# Reshaping a minibinder against a Capitella teleta CARD protein

A histidine sits on a helix of the target, a CARD domain-containing protein from Capitella teleta, with acidic and aromatic side chains nearby. A 73-residue minibinder is modelled against this patch. Every structure and outcome here reflects a computer prediction of the interface, and none is a laboratory measurement.

Target sequence: MALLSEQRKQILTENRVELVETIELHGLWDYLRSHKIVTEQDVARIKLNRTSHEQIGKLLDHLAKRTESDFEAFCECLIATDQGHIATDILCYRTYSAQSPSNKDTCTYRKKKHEKYSFNY

Starting binder: SRALLRALQEAQQQMIELNQQMPMAMAAAQAFGGEERAEIERELRKKYMKKSYHIRERIMQLQAEIAEARRQQ

Here is the predicted structure of the unmutated complex.
Amino acid sequence: MALLSEQRKQILTENRVELVETIELHGLWDYLRSHKIVTEQDVARIKLNRTSHEQIGKLLDHLAKRTESDFEAFCECLIATDQGHIATDILCYRTYSAQSPSNKDTCTYRKKKHEKYSFNY
Amino acid sequence: SRALLRALQEAQQQMIELNQQMPMAMAAAQAFGGEERAEIERELRKKYMKKSYHIRERIMQLQAEIAEARRQQ
Repeated sequence: MALLSEQRKQILTENRVELVETIELHGLWDYLRSHKIVTEQDVARIKLNRTSHEQIGKLLDHLAKRTESDFEAFCECLIATDQGHIATDILCYRTYSAQSPSNKDTCTYRKKKHEKYSFNY
Repeated sequence: SRALLRALQEAQQQMIELNQQMPMAMAAAQAFGGEERAEIERELRKKYMKKSYHIRERIMQLQAEIAEARRQQ
């Protein structure tokens, strides 16, 4: 099992503020447990934080220490909870496994949204 | 196949309309200040991201169906 790549760790770090502001934990916990990304003890520890933003931050810290497989399973959990836009647009995840430069270009495109909104508003 | 092409044009038009509406909504948020404006802008970006994702997924699905229909003809 390969540990999370430096590229994906960087995606988590560079997009932390947007991820913390966008991810919705409601309904996500059961999927995360069923995919064994977190244990009951992990969930209890993370939920000691009062705000969802703090809890999401701790979850991202946890993911950064896990495997590539766990990161991909996390993206599938986002898709299963109607958060596929986060997996695709922020985490650069593709469900059909084909590696393509356009997938990375999509994430690079989104990384620049501070300067202009996506898709030329 | 004609119906598929019409559905694709409609989805593409929805994307154009979304991209026209979003800058206007962001500009209207500037009537608010400080934290209130930041929260409104944050919510607008969340809605845009989700809507644009669904439209893109529909376009990709329709394009795949059109390509499949052409291979069977």

Each trial makes several swaps in the best design so far and is compared with it. Swapped residues always belong to the binder, and the residues they touch belong to the target.

## R42F, L44M, M49Y

Q: On the binder's second helix, Arg42 grazes Glu21, Leu44 has no steady partner, and Met49 rests on His85 and Ile90. What do these swaps do?

A: They are expected to hurt badly, leaving no reliable pose. Tyrosine may be too bulky at 49, though no swap is tested alone.

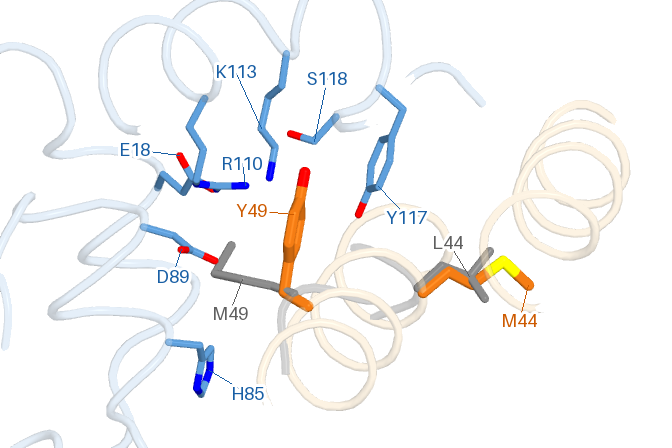
M49Y and L44M are overlaid on the earlier pose near target His85 and Tyr117, with old side chains gray, new ones orange and target residues blue. These views use one predicted model apiece and draw its polar contacts as dashes; only those that persist from model to model count as bonds in the text.

## N19D, R42M, K46L, Y53M

Q: First-helix Asn19 brushes Tyr121. On the second helix, Arg42 grazes Glu21, Lys46 hydrogen-bonds to its backbone, and Tyr53 lies against Gly84, His85 and Thr88. What if all four change?

A: The set is expected to hurt greatly. Placement becomes uncertain, perhaps because both a hydrogen-bond donor and a packing ring are gone.

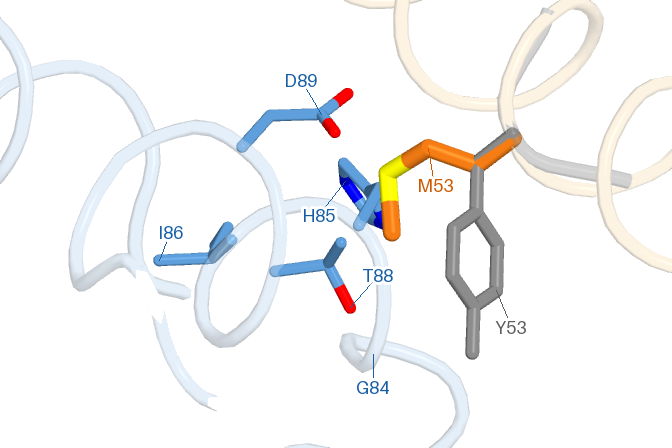
Y53M is overlaid on the earlier pose beside target Gly84, His85 and Thr88.

## N19M, L44F, R45Q

Q: Asn19 hardly reaches Tyr121, while Leu44 and neighbouring Arg45 make no lasting contact. Do these swaps matter?

A: They are expected to hurt severely, and no dependable pose emerges. The sparse original contacts do not explain why.

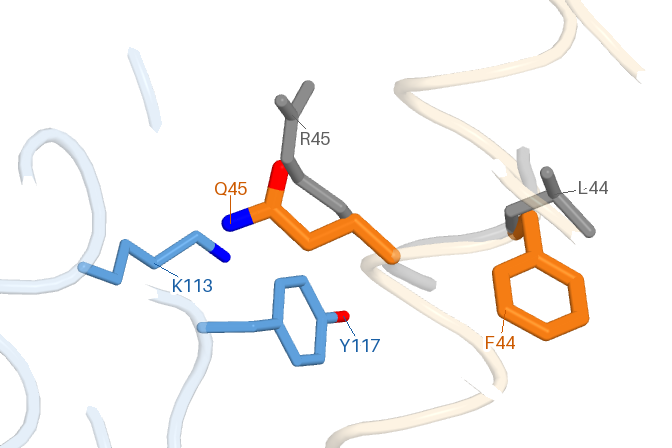
R45Q and L44F are overlaid on the earlier pose near target Lys113 and Tyr117.

## P23L, R45W, Y48T, Y53T

Q: First-helix Pro23 rests on Tyr121, and Arg45 is free. Second-helix Tyr48 meets Tyr117 and Phe119, and Tyr53 covers the His85 patch. How does this combination fare?

A: It is expected to hurt badly. The binder finds no clear position, plausibly because threonines cannot cover what the rings did.

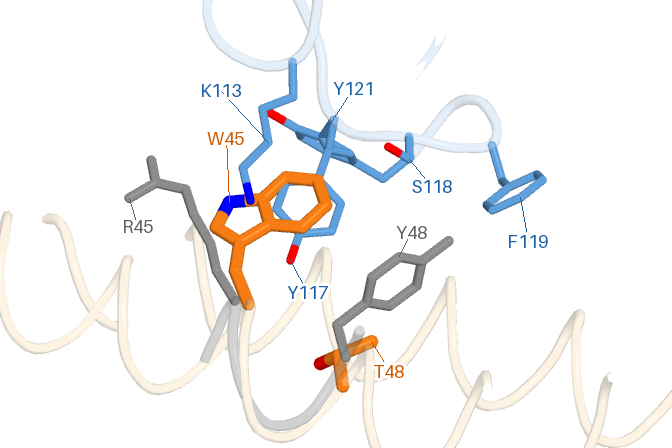
R45W and Y48T are overlaid on the earlier pose near target Tyr117 and Phe119.

## M22Y, P23A, M49L

Q: First-helix Met22 lacks a steady partner, Pro23 touches Tyr121, and Met49 touches His85 and Ile90. What follows these swaps?

A: They are expected to hurt, and the pose is unreliable. Losing the proline's packing could contribute, but the effects cannot be separated.

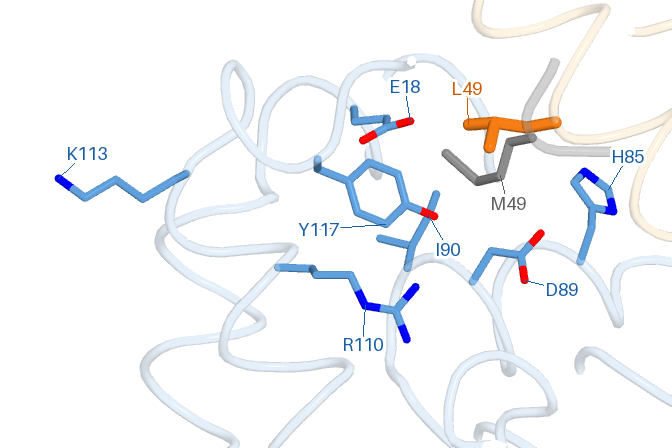
M49L is shown near target His85 and Ile90.

## M22Q, P23K, K50R

Q: Met22 is free and Pro23 leans on Tyr121. Second-helix Lys50 forms a salt bridge with Asp82 and rests on His85. What happens here?

A: This trial is expected to hurt, with no settled pose. Arginine keeps the charge, so its shape or the first-helix swaps may be responsible.

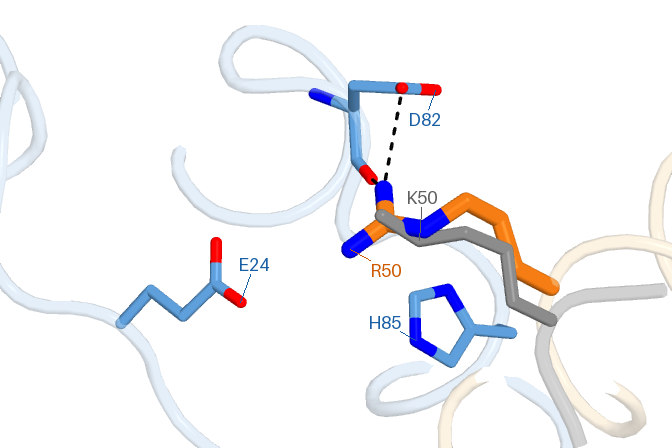
K50R is shown near target Glu24, Asp82 and His85.

## R45N, Y48R, Y53F

Q: Arg45 has no partner, Tyr48 meets Tyr117 and Phe119, and Tyr53 meets Gly84, His85 and Thr88. What is the effect?

A: The swaps are expected to hurt greatly, leaving placement unclear. Arginine may be a poor substitute for a ring among aromatic neighbours.

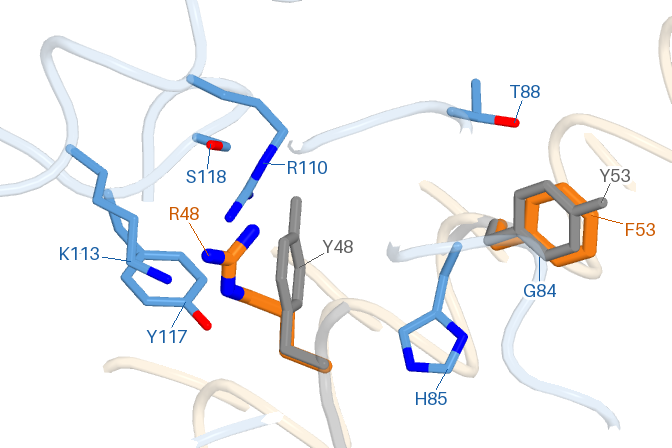
Y53F and Y48R are overlaid on the earlier pose near target His85 and Tyr117.

## N19D, K46M, K50R, R56Y

Q: Asn19 brushes Tyr121, Lys46 bonds to the Glu21 backbone, Lys50 pairs with Asp82, and second-helix Arg56 pairs with Asp89. How do the replacements fare?

A: They are expected to hurt severely. No trustworthy pose remains, possibly because the binder sheds positive charge facing acidic residues.

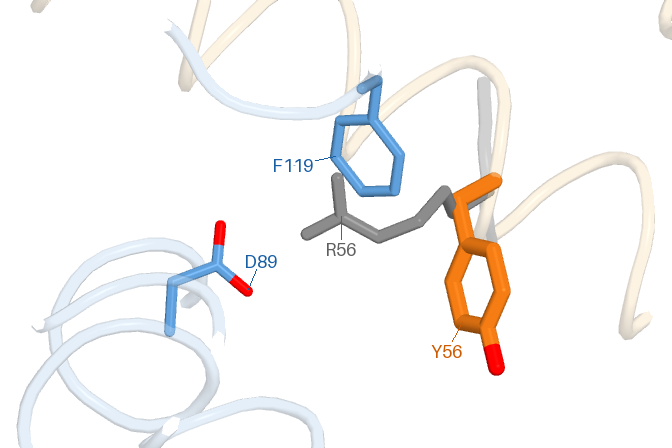
R56Y is overlaid on the earlier pose near target Asp89 and Phe119.

## R45L, Y48F, Y53F, R56V

Q: Arg45 is free, Tyr48 and Tyr53 lie against Tyr117 and His85 respectively, and Arg56 pairs with Asp89. What does a more hydrophobic face do?

A: It is expected to hurt badly, and the pose is uncertain. Both rings survive, so the lost hydroxyls or arginines may matter.

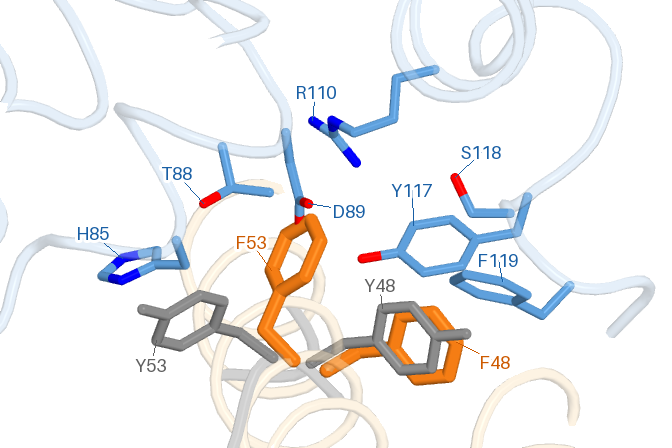
Y53F and Y48F are overlaid on the earlier pose near target His85, Tyr117 and Phe119.

## P23Q, R45Y, Y48L, H54W

Q: Pro23 touches Tyr121, Arg45 is free, Tyr48 meets Tyr117 and Phe119, and second-helix His54 grazes Asp82. What comes of these swaps?

A: The trial is expected to hurt greatly and gives no firm placement. Weaker packing against the target's aromatic stretch is one possible cause.

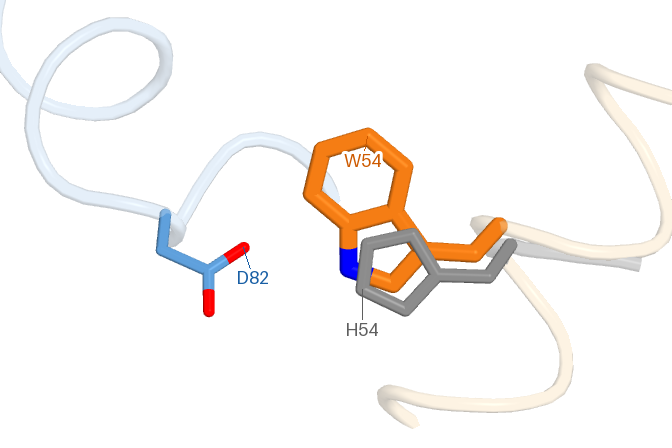
H54W is overlaid on the earlier pose beside target Asp82.

## N19D, R45F, Y48K, K50Q

Q: Asn19 skims Tyr121, Arg45 is unpartnered, Tyr48 rests on Tyr117 and Phe119, and Lys50 pairs with Asp82. What if they change together?

A: This is expected to hurt severely, with no reliable pose. Removing both a ring and a salt bridge probably costs too much.

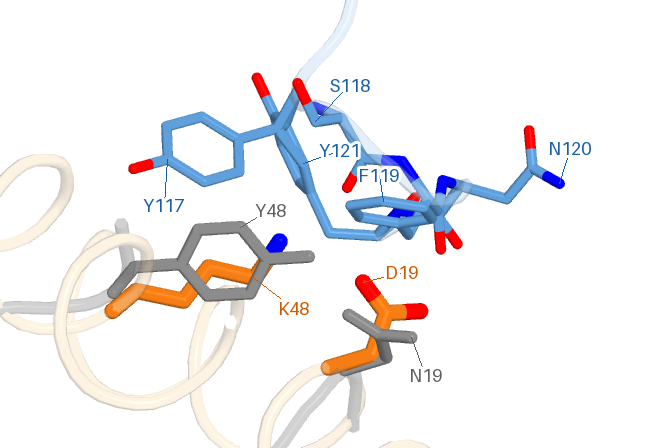
N19D and Y48K are overlaid on the earlier pose near target Tyr117, Phe119 and Tyr121.

## Y48A, Y53P, R56Y

Q: Tyr48 meets Tyr117 and Phe119, Tyr53 covers the His85 patch, and Arg56 pairs with Asp89. How does this trio fare?

A: It is expected to hurt badly, leaving the binder without a clear position. Beyond the lost contacts, proline may distort the helix.

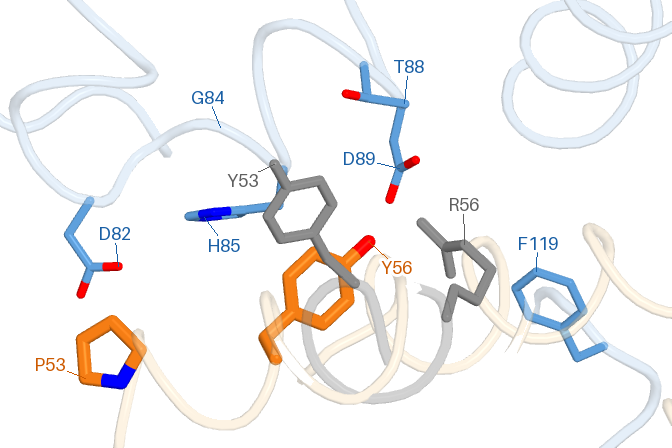
Y53P and R56Y are overlaid on the earlier pose near target His85, Thr88 and Asp89.

## M22N, G33S, K51L

Q: Met22, loop residue Gly33 and second-helix Lys51 all lack steady contacts. What do their swaps do?

A: They are expected to make little difference. The pose shifts, but the new side chains also find no lasting partners, which likely explains the tie. The starting binder remains the best design so far.

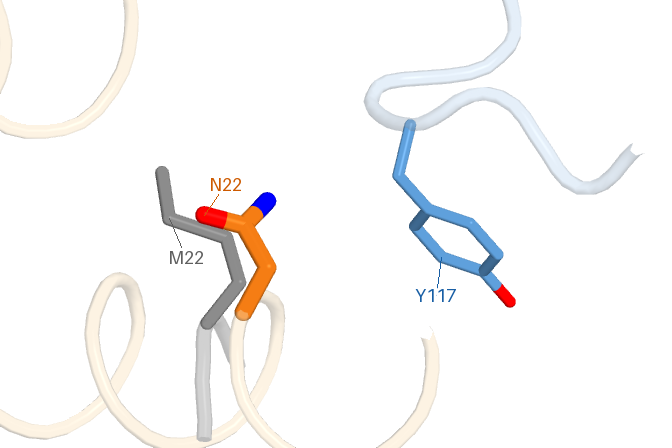
M22N is shown near target Tyr117.

## N19D, R45Y, Y53N

Q: Asn19 brushes Tyr121, Arg45 is free, and Tyr53 lies on Gly84, His85 and Thr88. What is the result?

A: The swaps are expected to hurt greatly, and no dependable pose appears. Asparagine may be too small to cover this patch.

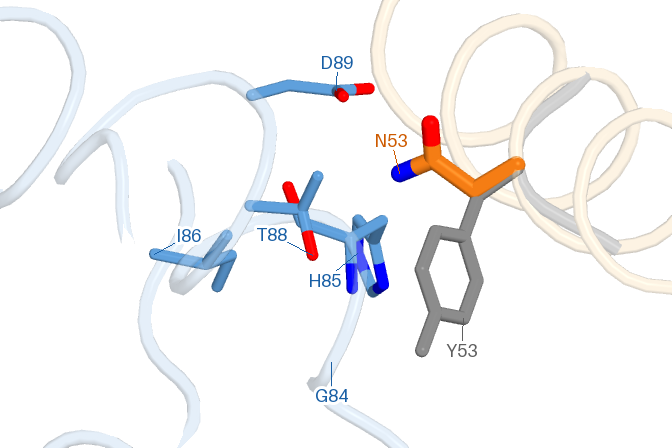
Y53N is overlaid on the earlier pose beside target Gly84, His85 and Thr88.

## R42K, L44F, M49L

Q: Arg42 grazes Glu21, Leu44 is free, and Met49 rests on His85 and Ile90. What do chemically similar replacements do?

A: They are expected to hurt. The pose is unreliable, and the contacts offer no clear reason.

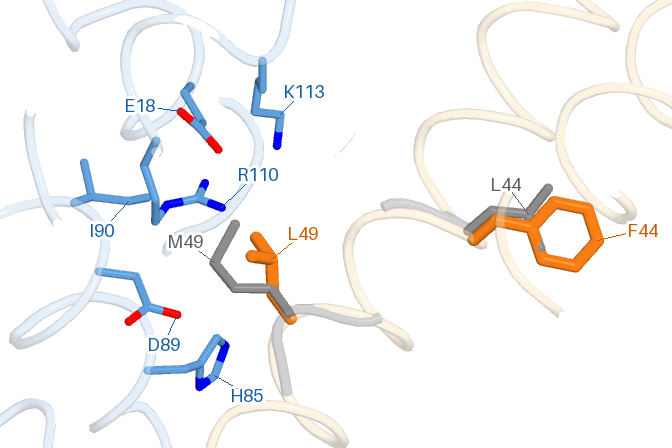
M49L and L44F are overlaid on the earlier pose near target His85 and Ile90.

## R42K, L44E, Y48G, K50S

Q: Arg42 skims Glu21, Leu44 has no partner, Tyr48 meets Tyr117 and Phe119, and Lys50 pairs with Asp82. How does this set fare?

A: It is expected to hurt severely, with placement unresolved. Glycine and serine presumably cannot replace the packing and charge, and glycine can loosen a helix.

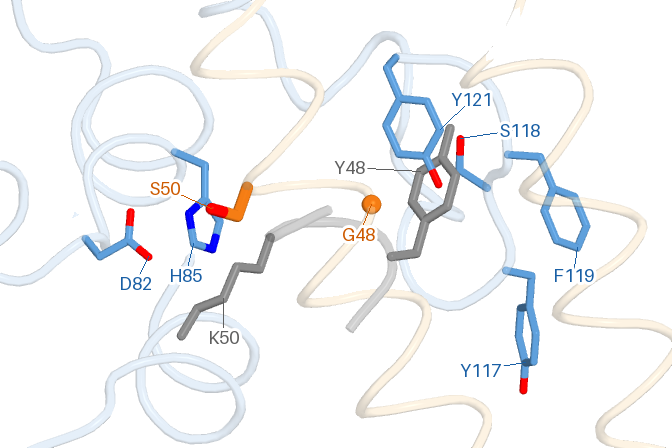
K50S and Y48G are shown near target Asp82, His85 and Tyr117.

## G33S, Y53W, E57Q

Q: Gly33 and second-helix Glu57 have no steady partners, while Tyr53 lies on Gly84, His85 and Thr88. What happens with these swaps?

A: They are expected to help greatly, and all three carry forward in the new best design so far. Trp53 keeps the old packing, reaches Ile79, and hydrogen-bonds to Thr88 and the Gly84 backbone. Gln57 grazes Thr88, and Ser33 stays free.

The pose shifts: binder Lys46 and Lys50 now pair with target Glu24, giving up the Glu21 backbone and Asp82 respectively, and binder Met49 leaves Ile90. Tryptophan's broad ring and hydrogen bonding probably drive the gain, though the swap is not isolated.

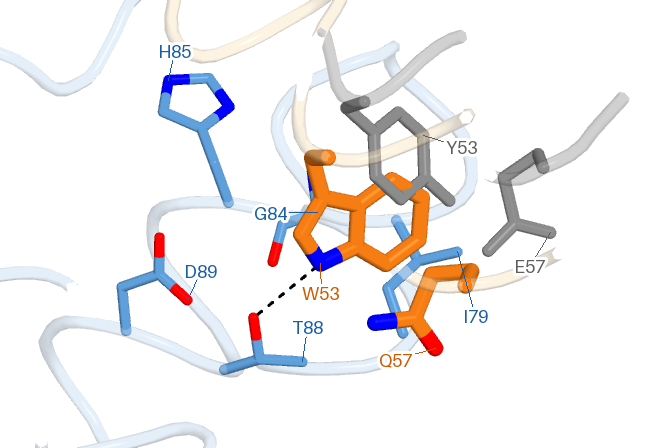
Y53W and E57Q are shown near target Ile79, Gly84, His85 and Thr88.

## R2Q, M22F, M49L, S52E

Q: First-helix Arg2 is free, Met22 now rests on Tyr117, Met49 touches His85, and second-helix Ser52 grazes Tyr109. What do these swaps do?

A: They are expected to help, and all four are kept. Gln2 stays free, Phe22 retains Tyr117, and Leu49 touches both His85 and His114. Glu52 forms a salt bridge with Arg110, though it also sits near the like-charged Asp89. The added packing and charge pair may outweigh that repulsion. M49L also appeared in two unfavourable trials, so its value may depend on the pose or the accompanying swaps.

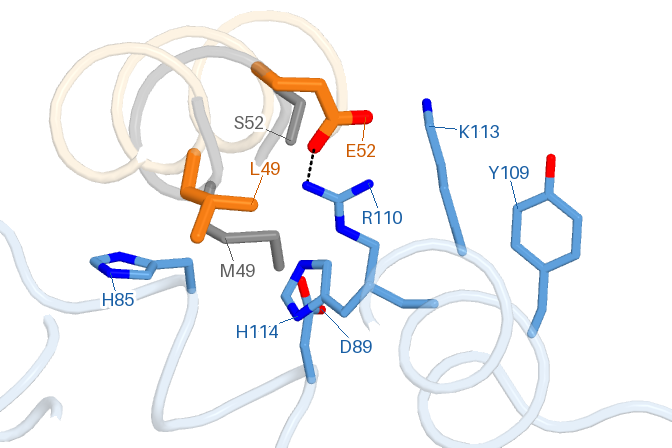
M49L and S52E are shown near target His85, Asp89, Arg110 and His114.

## The overall best design

The last trial gives the best design, with a confidently predicted interface that is expected to be far better than the start. It carries R2Q, M22F, G33S, M49L, S52E, Y53W and E57Q.

Final binder: SQALLRALQEAQQQMIELNQQFPMAMAAAQAFSGEERAEIERELRKKYLKKEWHIRQRIMQLQAEIAEARRQQ

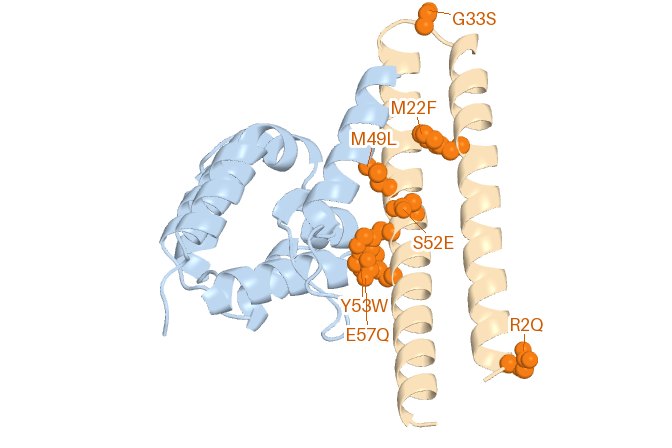
The final complex shows the target in pale blue, the binder in pale orange, and side chains that differ from the start as orange spheres.

## What this target wants

The predictions favor a binder helix laid across target His85. Tryptophan at binder position 53 packs and hydrogen-bonds there, with leucine at 49 reaching target His114. Aromatic rings at binder positions 22 and 48 rest on target Tyr117.

Around this core, the models favor complementary charges: binder Lys46 and Lys50 against target Glu24, Glu52 against target Arg110, and Arg56 against target Asp89. The last two pairs also bring like charges close together. Binder His54 and Gln57 hydrogen-bond to target Asp82 and Thr95 respectively, and binder Gln61 rests on target Tyr96.

The predictions disfavor smaller side chains at binder position 53, replacing Tyr48, and removing the positive charges at 46, 50 and 56. Each warning comes from combined swaps, so none establishes the cost of a single change.